The starting design is a nanobody that lies across the strands of UPF0231 protein YPDSF_2941 from Yersinia pestis, touching them with all three CDR loops and part of its framework.

Target sequence: MDYEFLRDLTGQVLVKFSMGHEVIGHWLNEEIKGDLVKLDHIETAADGVRGSERQWQLPGHEYTLWLDGEEVMVRANQLDLDGDEMEEGMNYYDEESLCLCGLEDFLLVLKGYRAFITQ

Starting nanobody: EVQLQASGGGLVQPGGSLRLSCAASGITSSVRFMSWYRQAPGKQREVVATIWSSGNTNYQDSVEGRFTISRDMAKNTVYLQMNSLKPEDTAVYFCNALTRRGEVYDYWGQGTQVTVSS

Backbone model:
């Protein structure tokens, strides 16, 4: 998985992927905000689930992180529906509200983020 | 038709208990986890508790030790036992089920009001 870190005009971090992972950048900006201690906690939790049947969750204000030994999901907490629900009520998935990736790919992104913000 | 029916809310005094239920029907894909969320007036929706298909559970820090999420696999129902309730637990509580079978599908129930007041 190829990715690149940039800053937009407001100074917010953008993470560019070959597809569908803008939510990780939003999560970094809203929940992590360059907090290296929080990154350490997440990496420790990832080590704890790797090779086990454990799962871990980090609730945030805007986004929640879910991870297990195989995958990571970042999803917006806010249900962005008005009174007109989706017809089936089944699928709120889109690239701006939810992201899935492999656990090891996610950890590489965190490593790159740490390097980017500490340069 | 997929339906999540949340129930069990009500008015309770501080220190009291309530048990919420979320019965899921019509879901044909494997459920990866089910969660309870809550939203207080003027605040953003937040995740309270999650139970994974493995049986493992996760809790928000402010409710850990007081709330217990559990499930009945035969009824496809998830429960939230809420003990030692505080006024700050006042919110509309929503249940959520997430399925994964190649694609991710997300299901939400209608909320049930919990009010903790003297």
């Amino acid at each position: 998985m190829d990715y690149e870190f940039l800053r937009d005009l407001t100074g917010q971090v953008l993470v560019k992927f070959s597809m569908g992972h803008e939510v990780i950048g939003h999560w970094l900006n809203e929940e992590i905000k360059g907090d290296l201690v929080k990154l350490d906690h997440i990496e420790t939790a990832a080590d704890g689930v790797r090779g086990s049947e454990r799962q871990w969750q980090l609730p945030g204000h805007e986004y929640t992180l879910w991870l297990d030994g195989e995958e990571v999901m970042v999803r917006a907490n806010q249900l962005d529906l008005d009174g007109d629900e989706m017809e089936e009520g089944m699928n709120y998935y889109d690239e701006e509200s939810l992201c899935l990736c492999g656990l090891e790919d996610f950890l590489l992104v965190l490593k790159g983020y740490r390097a980017f913000i500490t340069q | 038709e997929v339906q999540l029916q949340a129930s069990g809310g009500g008015l309770v005094q501080p220190g009291g208990s309530l048990r919420l239920s979320c019965a899921a029907s019509g879901i044909t894909s494997s459920v990866r986890f089910m969660s309870w969320y809550r939203q207080a007036p003027g605040k953003q929706r937040e995740v309270v508790a999650t139970i994974w298909s493995s049986g493992n559970t996760n809790y928000q820090d402010s409710v850990e030790g007081r709330f217990t999420i559990s499930r009945d696999m035969a009824k496809n129902t998830v429960y939230l036992q809420m003990n030692s309730l505080k006024p700050e637990d006042t919110a509309v509580y929503f249940c959520n089920a997430l399925t994964r079978r190649g694609e991710v599908y997300d299901y939400w129930g209608q909320g049930t009001q919990v009010t903790v007041s003297s």

Numbering runs sequentially along each chain, with no antibody scheme. CDR1 meets the target's acidic D68 and E71, CDR2 sits by target E53, Q55, Q57 and W66, and CDR3 covers target M73, R75 and L100. All structures and binding effects here are computed, and only experiments could confirm them.

## Candidate 1

Q: Binder F33 rests on target W66 and M73, S54 hydrogen-bonds to target Q55, and V104 touches target L100. What do F33H, S54N and V104I do?

A: They are predicted to strengthen binding, making this the current lead. H33 keeps target W66, N54 bonds to the target's E53 backbone, and I104 reaches target Y93, L98 and L100. Fuller hydrophobic packing may help, though no substitution is isolated.

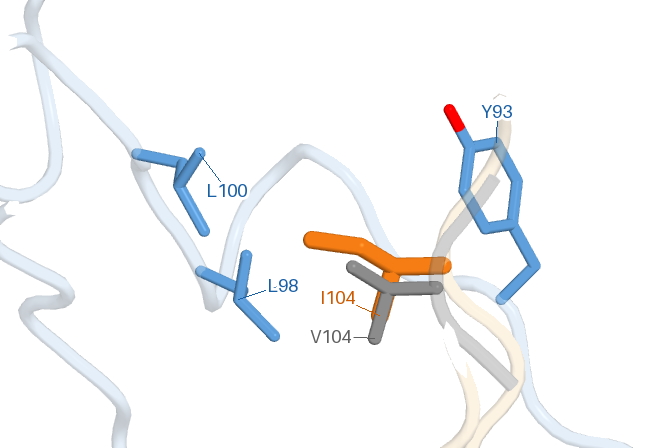
V104I is shown with the old side chain gray, the new one orange, and target Y93, L98 and L100 blue. In every panel, a dashed line is a polar contact in that particular model; a bond that most other predictions lack is treated as absent in the text.

## Candidate 2

Q: Binder N56 hydrogen-bonds to target E53 and Q55, binder L98 touches target M73, and I104 covers target Y93, L98 and L100. How do N56L, L98T and I104W fare?

A: Predicted binding weakens greatly, and no reliable pose emerges. Lost hydrogen bonds, poorer packing or crowding could each contribute.

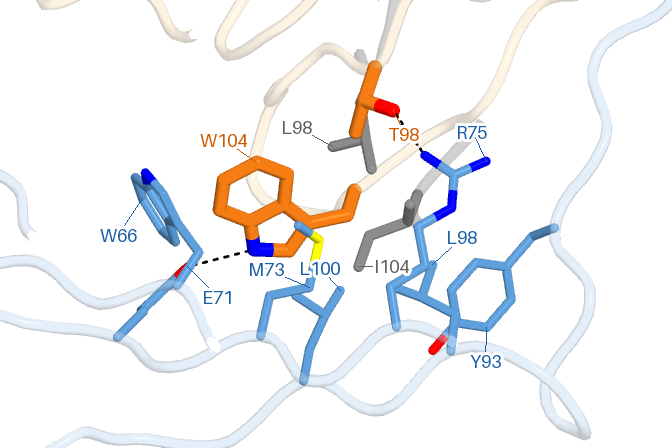
I104W and L98T appear near target M73, Y93, L98 and L100.

## Candidate 3

Q: Binder T50 contacts target Q57 and W66, N54 bonds to target E53, and Y105 now lacks a steady partner. What about T50S, N54Q and Y105M?

A: These substitutions are predicted to weaken binding sharply. The binder's placement is uncertain, so contacts cannot explain why.

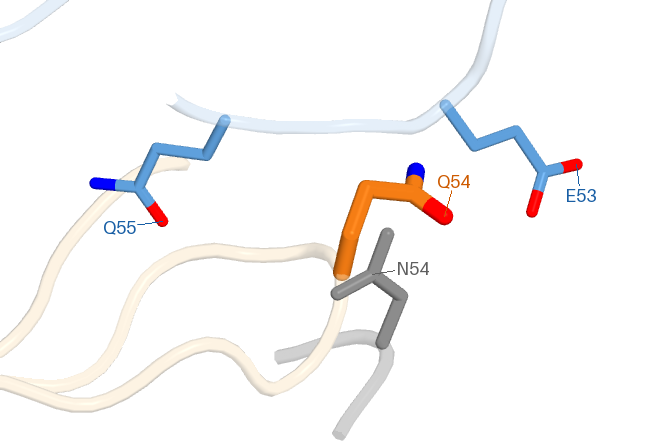
N54Q is drawn with target E53 and Q55.

## Candidate 4

Q: Binder R32 and D106 form salt bridges with target D68 and R75 respectively, while W52 lies against target Q55 and W66. What follows from R32K, W52R and D106E?

A: Much weaker binding is predicted, without a dependable pose. Losing the aromatic ring or lengthening the acid may spoil the fit.

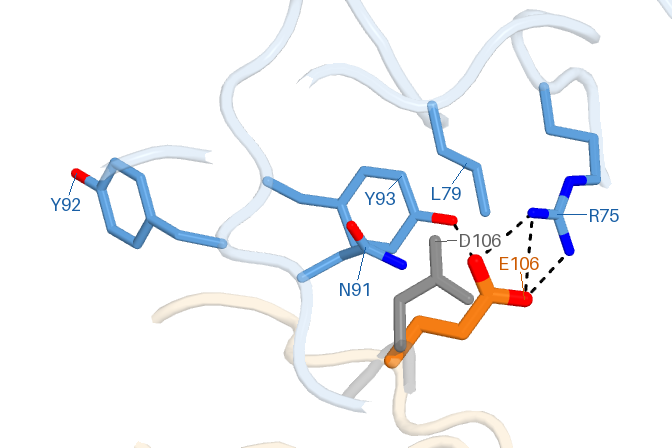
D106E appears with target R75, N91 and Y92.

## Candidate 5

Q: Binder N56 bonds to target E53 and Q55, while Y105 has no lasting contact. What happens with N56T and Y105L?

A: Modelled binding weakens severely, and the pose is unresolved. Threonine may be too short to reproduce asparagine's hydrogen bonds, although Y105L could also matter.

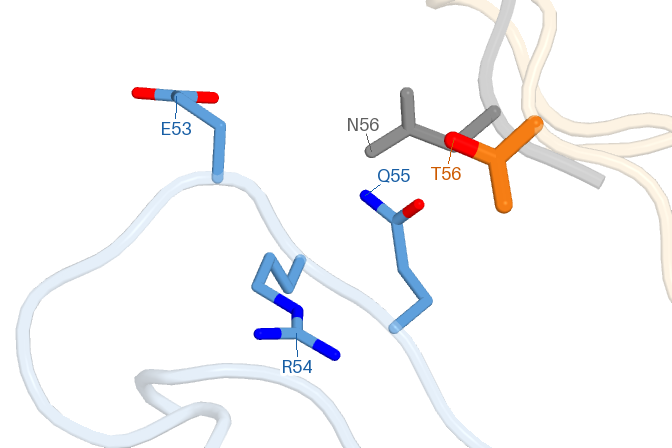
N56T is shown beside target E53, R54 and Q55.

## Candidate 6

Q: Binder N54 bonds to the target's E53 backbone, and Y105 has no regular partner. How do N54L and Y105F compare with the current lead?

A: They are predicted to weaken binding greatly, leaving no trustworthy pose. Leucine's side chain cannot hydrogen-bond, which may be part of the cost.

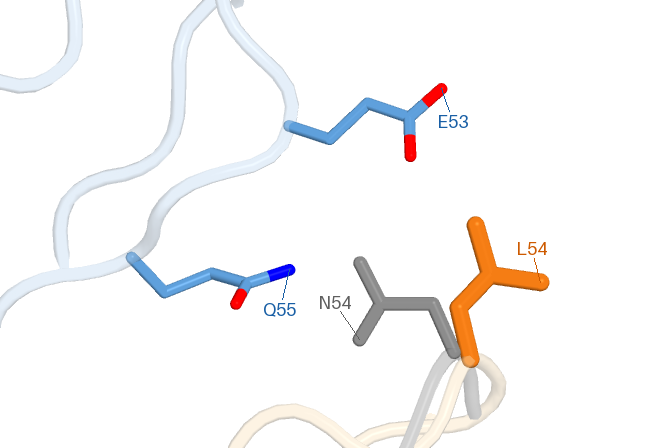
N54L is overlaid on the earlier pose, near target E53 and Q55.

## Candidate 7

Q: Binder R32 pairs with target D68, and T99 makes no steady contact. What do R32K and T99L bring?

A: Binding is predicted to strengthen, and both substitutions enter the current lead. K32 bridges target D68 and E71, L99 still has no steady partner, and binder Y37 loses its bond to target R75. Lysine may fit the acidic pair better, though an indirect effect of L99 is possible.

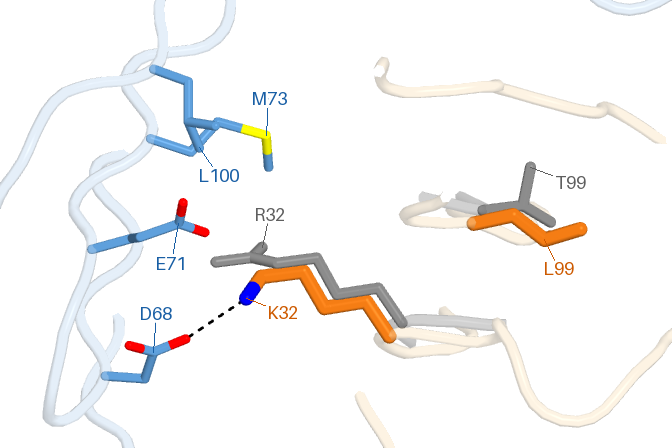
R32K and T99L appear with target D68, E71, M73 and L100.

## Candidate 8

Q: Binder T28 and T57 have no stable contacts, while R100 pairs with target E71 and touches target L100. What comes of T28L, T57P and R100K?

A: Predicted binding is essentially unchanged, so the current lead stays. K100 keeps both contacts and the other two remain unengaged, suggesting that either basic side chain can serve at position 100.

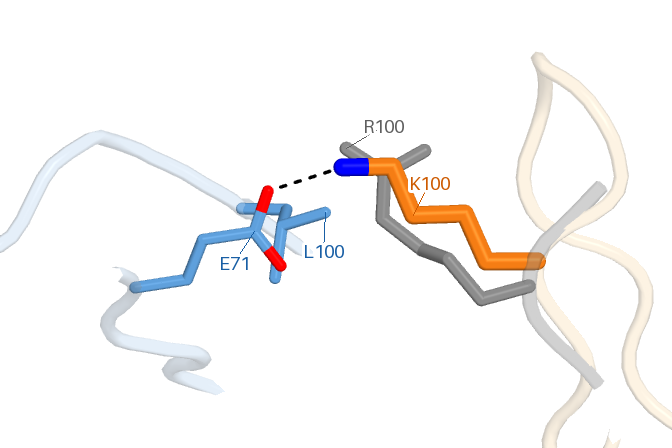
R100K is drawn with target E71 and L100.

## Candidate 9

Q: Binder W52 rests on target Q55 and W66, N54 bonds to target E53, and N58 touches target Q57. What do W52Y, N54S and N58S do?

A: They are predicted to weaken binding substantially. The pose shifts: Y52 and S58 bond to target D68, S54 lacks a steady partner, and binder N56 loses its hydrogen bonds. The new bonds apparently cannot replace the original CDR2 arrangement.

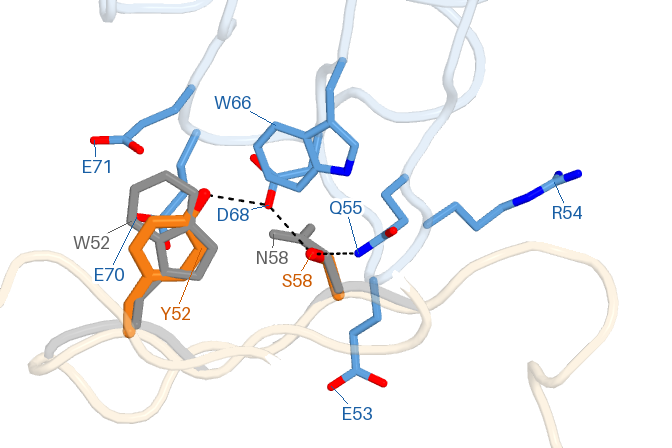
W52Y and N58S appear near target Q55, W66 and D68, with the old binder overlaid on the new pose.

## Candidate 10

Q: Binder N58 touches target Q57, while N96 and E103 only graze target R75 and Y93 respectively. How do N58Y, N96R and E103R fare?

A: Computed binding is far weaker, with no settled pose. An arginine beside target R75 may cause repulsion.

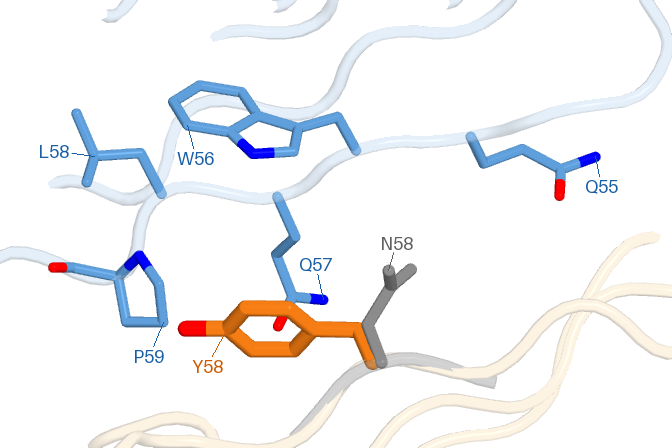
N58Y is laid onto the earlier pose, near target Q55, Q57 and P59.

## Candidate 11

Q: Binder K32 bridges target D68 and E71, R100 contacts target E71 and L100, and E103 brushes target Y93. What about K32N, R100K and E103D?

A: A large weakening is predicted, and the pose is uncertain. Since candidate 8 tolerates R100K, suspicion falls on the lost charge at position 32, without clearing E103D.

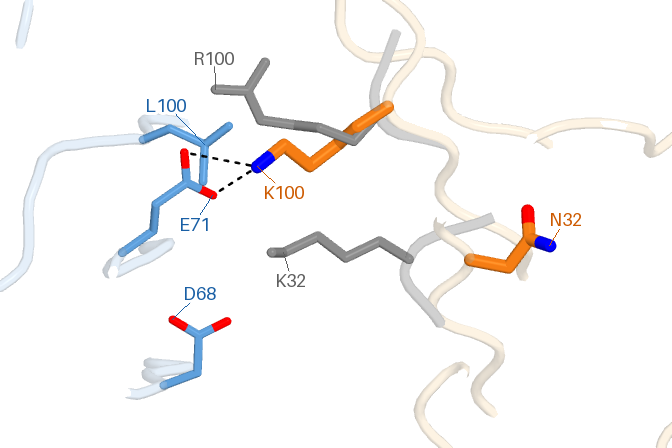
R100K and K32N are shown with target D68, E71 and L100.

## Candidate 12

Q: Binder R100 engages target E71 and L100, and Y107 leans on target N91. What follows from R100S and Y107N?

A: The pair is predicted to weaken binding. Neither new residue holds a steady contact, so the missing salt bridge and packing are the likely cost.

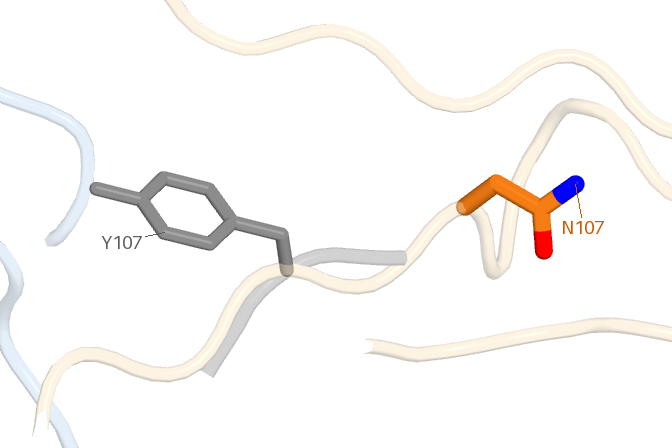
Y107N is shown with the old binder overlaid on the new pose and no target residue close enough to draw.

## Candidate 13

Q: Binder W52, N56 and N58 together contact target E53, Q55, Q57 and W66. What happens with W52N, N56L and N58H?

A: Predicted binding weakens steeply, and the binder cannot be placed reliably. CDR2 probably suffers from losing aromatic packing and hydrogen bonds together.

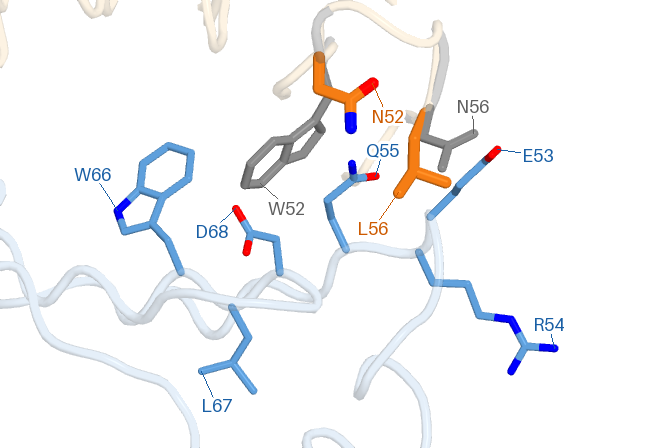
W52N and N56L are overlaid on the earlier pose, near target E53, Q55 and W66.

## Candidate 14

Q: Binder T28 lacks a steady partner, binder L98 touches target M73, and R100 contacts target E71 and L100. How do T28L, L98I and R100K fare?

A: They are predicted to strengthen binding greatly, and this becomes the current lead. I98 and K100 keep the same partners, L28 stays unengaged, and framework Q3 and R45 gain packing, on target E88 and on target N77 and Q78 respectively. Candidate 8 shares T28L and R100K, which points toward isoleucine's different branching, although T57P could mask a benefit there.

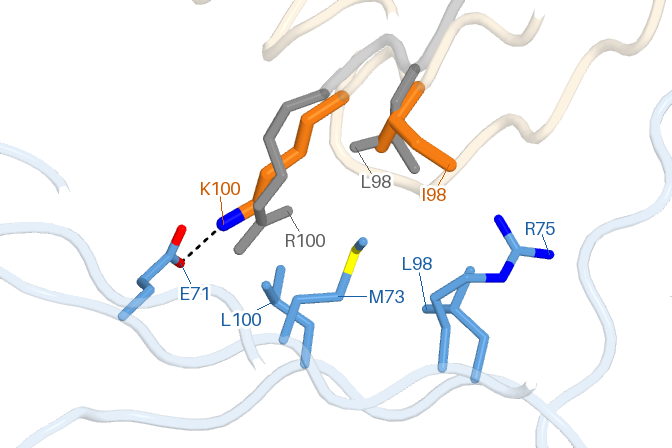
R100K and L98I appear with target E71, M73 and L100.

## Candidate 15

Q: Binder T50 bonds to target Q57, N54 bonds to target E53, and I104 covers target Y93, L98 and L100. What do T50S, N54Q and I104W bring?

A: Binding is expected to weaken. S50 trades its bond for packing against target W66, Q54 moves to target Q55, and W104 exchanges target L98 for E71. The original hydrogen bonds and compact isoleucine may fit better.

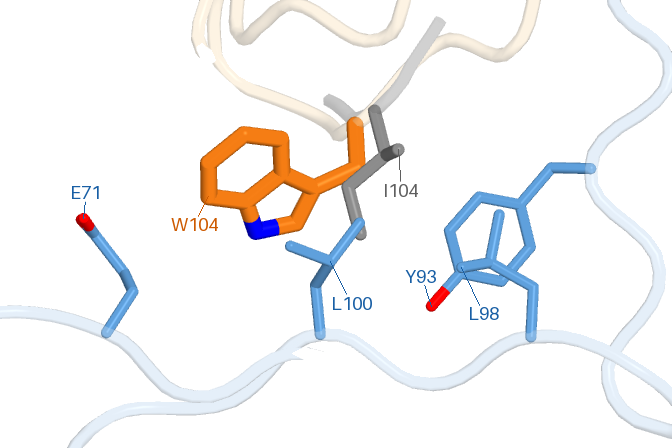
I104W is drawn with target E71, Y93, L98 and L100.

## Candidate 16

Q: Binder N54 bonds to target E53, I104 sits on target Y93, L98 and L100, and Y105 now touches target N91. What comes of N54R, I104A and Y105W?

A: The prediction is much weaker binding, with no clear pose. Alanine may leave the hydrophobic patch uncovered, and the two larger residues may fit poorly.

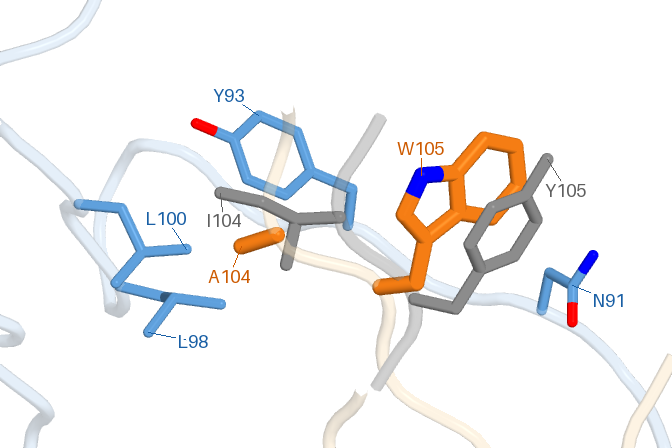
I104A and Y105W appear with target N91, Y93, L98 and L100.

## Candidate 17

Q: Binder N96 grazes target R75, while D106 forms a salt bridge with it and contacts target N91, Y92, Y93 and L98. What do N96G and D106N do?

A: They are predicted to weaken binding severely, and no convincing pose remains. Neutralizing D106 plausibly removes an anchor, while glycine may loosen the loop.

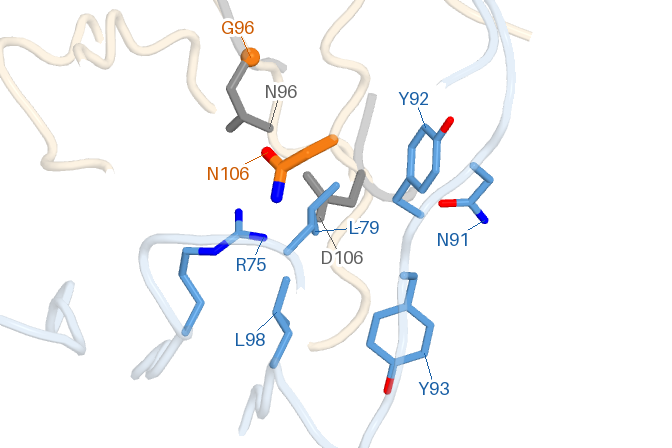
D106N and N96G are laid onto the earlier pose, near target R75, N91 and Y92.

## What the predictions favor

Candidate 14 is best overall, with far stronger predicted binding than the start. It carries T28L, R32K, F33H, S54N, L98I, T99L, R100K and V104I.

Final nanobody: EVQLQASGGGLVQPGGSLRLSCAASGILSSVKHMSWYRQAPGKQREVVATIWSNGNTNYQDSVEGRFTISRDMAKNTVYLQMNSLKPEDTAVYFCNAILKRGEIYDYWGQGTQVTVSS

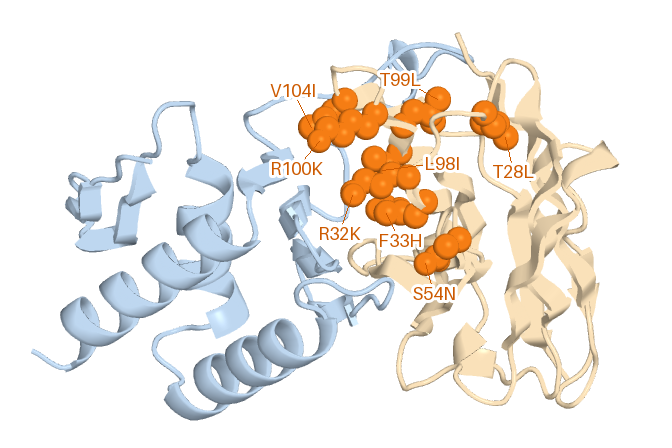
The final complex shows the target in pale blue and the binder in pale orange, with side chains that differ from the start as orange spheres.

Because substitutions always come in groups, preferences at single positions are inferences. The predictions favor matched charges: basic side chains at binder 32 and 100 for the target's D68 and E71 patch, and aspartate at 106 for target R75. They favor isoleucine at binder 98 against target M73, and at 104 against target Y93, L98 and L100. In CDR2, they favor W52 against target Q55 and W66, with polar T50, N54, N56 and N58 along target E53 to Q57. Framework R45 and W108 extend the interface over the target's loops.

Candidates fare worse in the predictions when they remove those charges, replace W52 or N56, or put alanine or tryptophan at 104. Replacing binder Y105 also deserves caution: despite its modest contact, every candidate that changes it is predicted to bind far more weakly.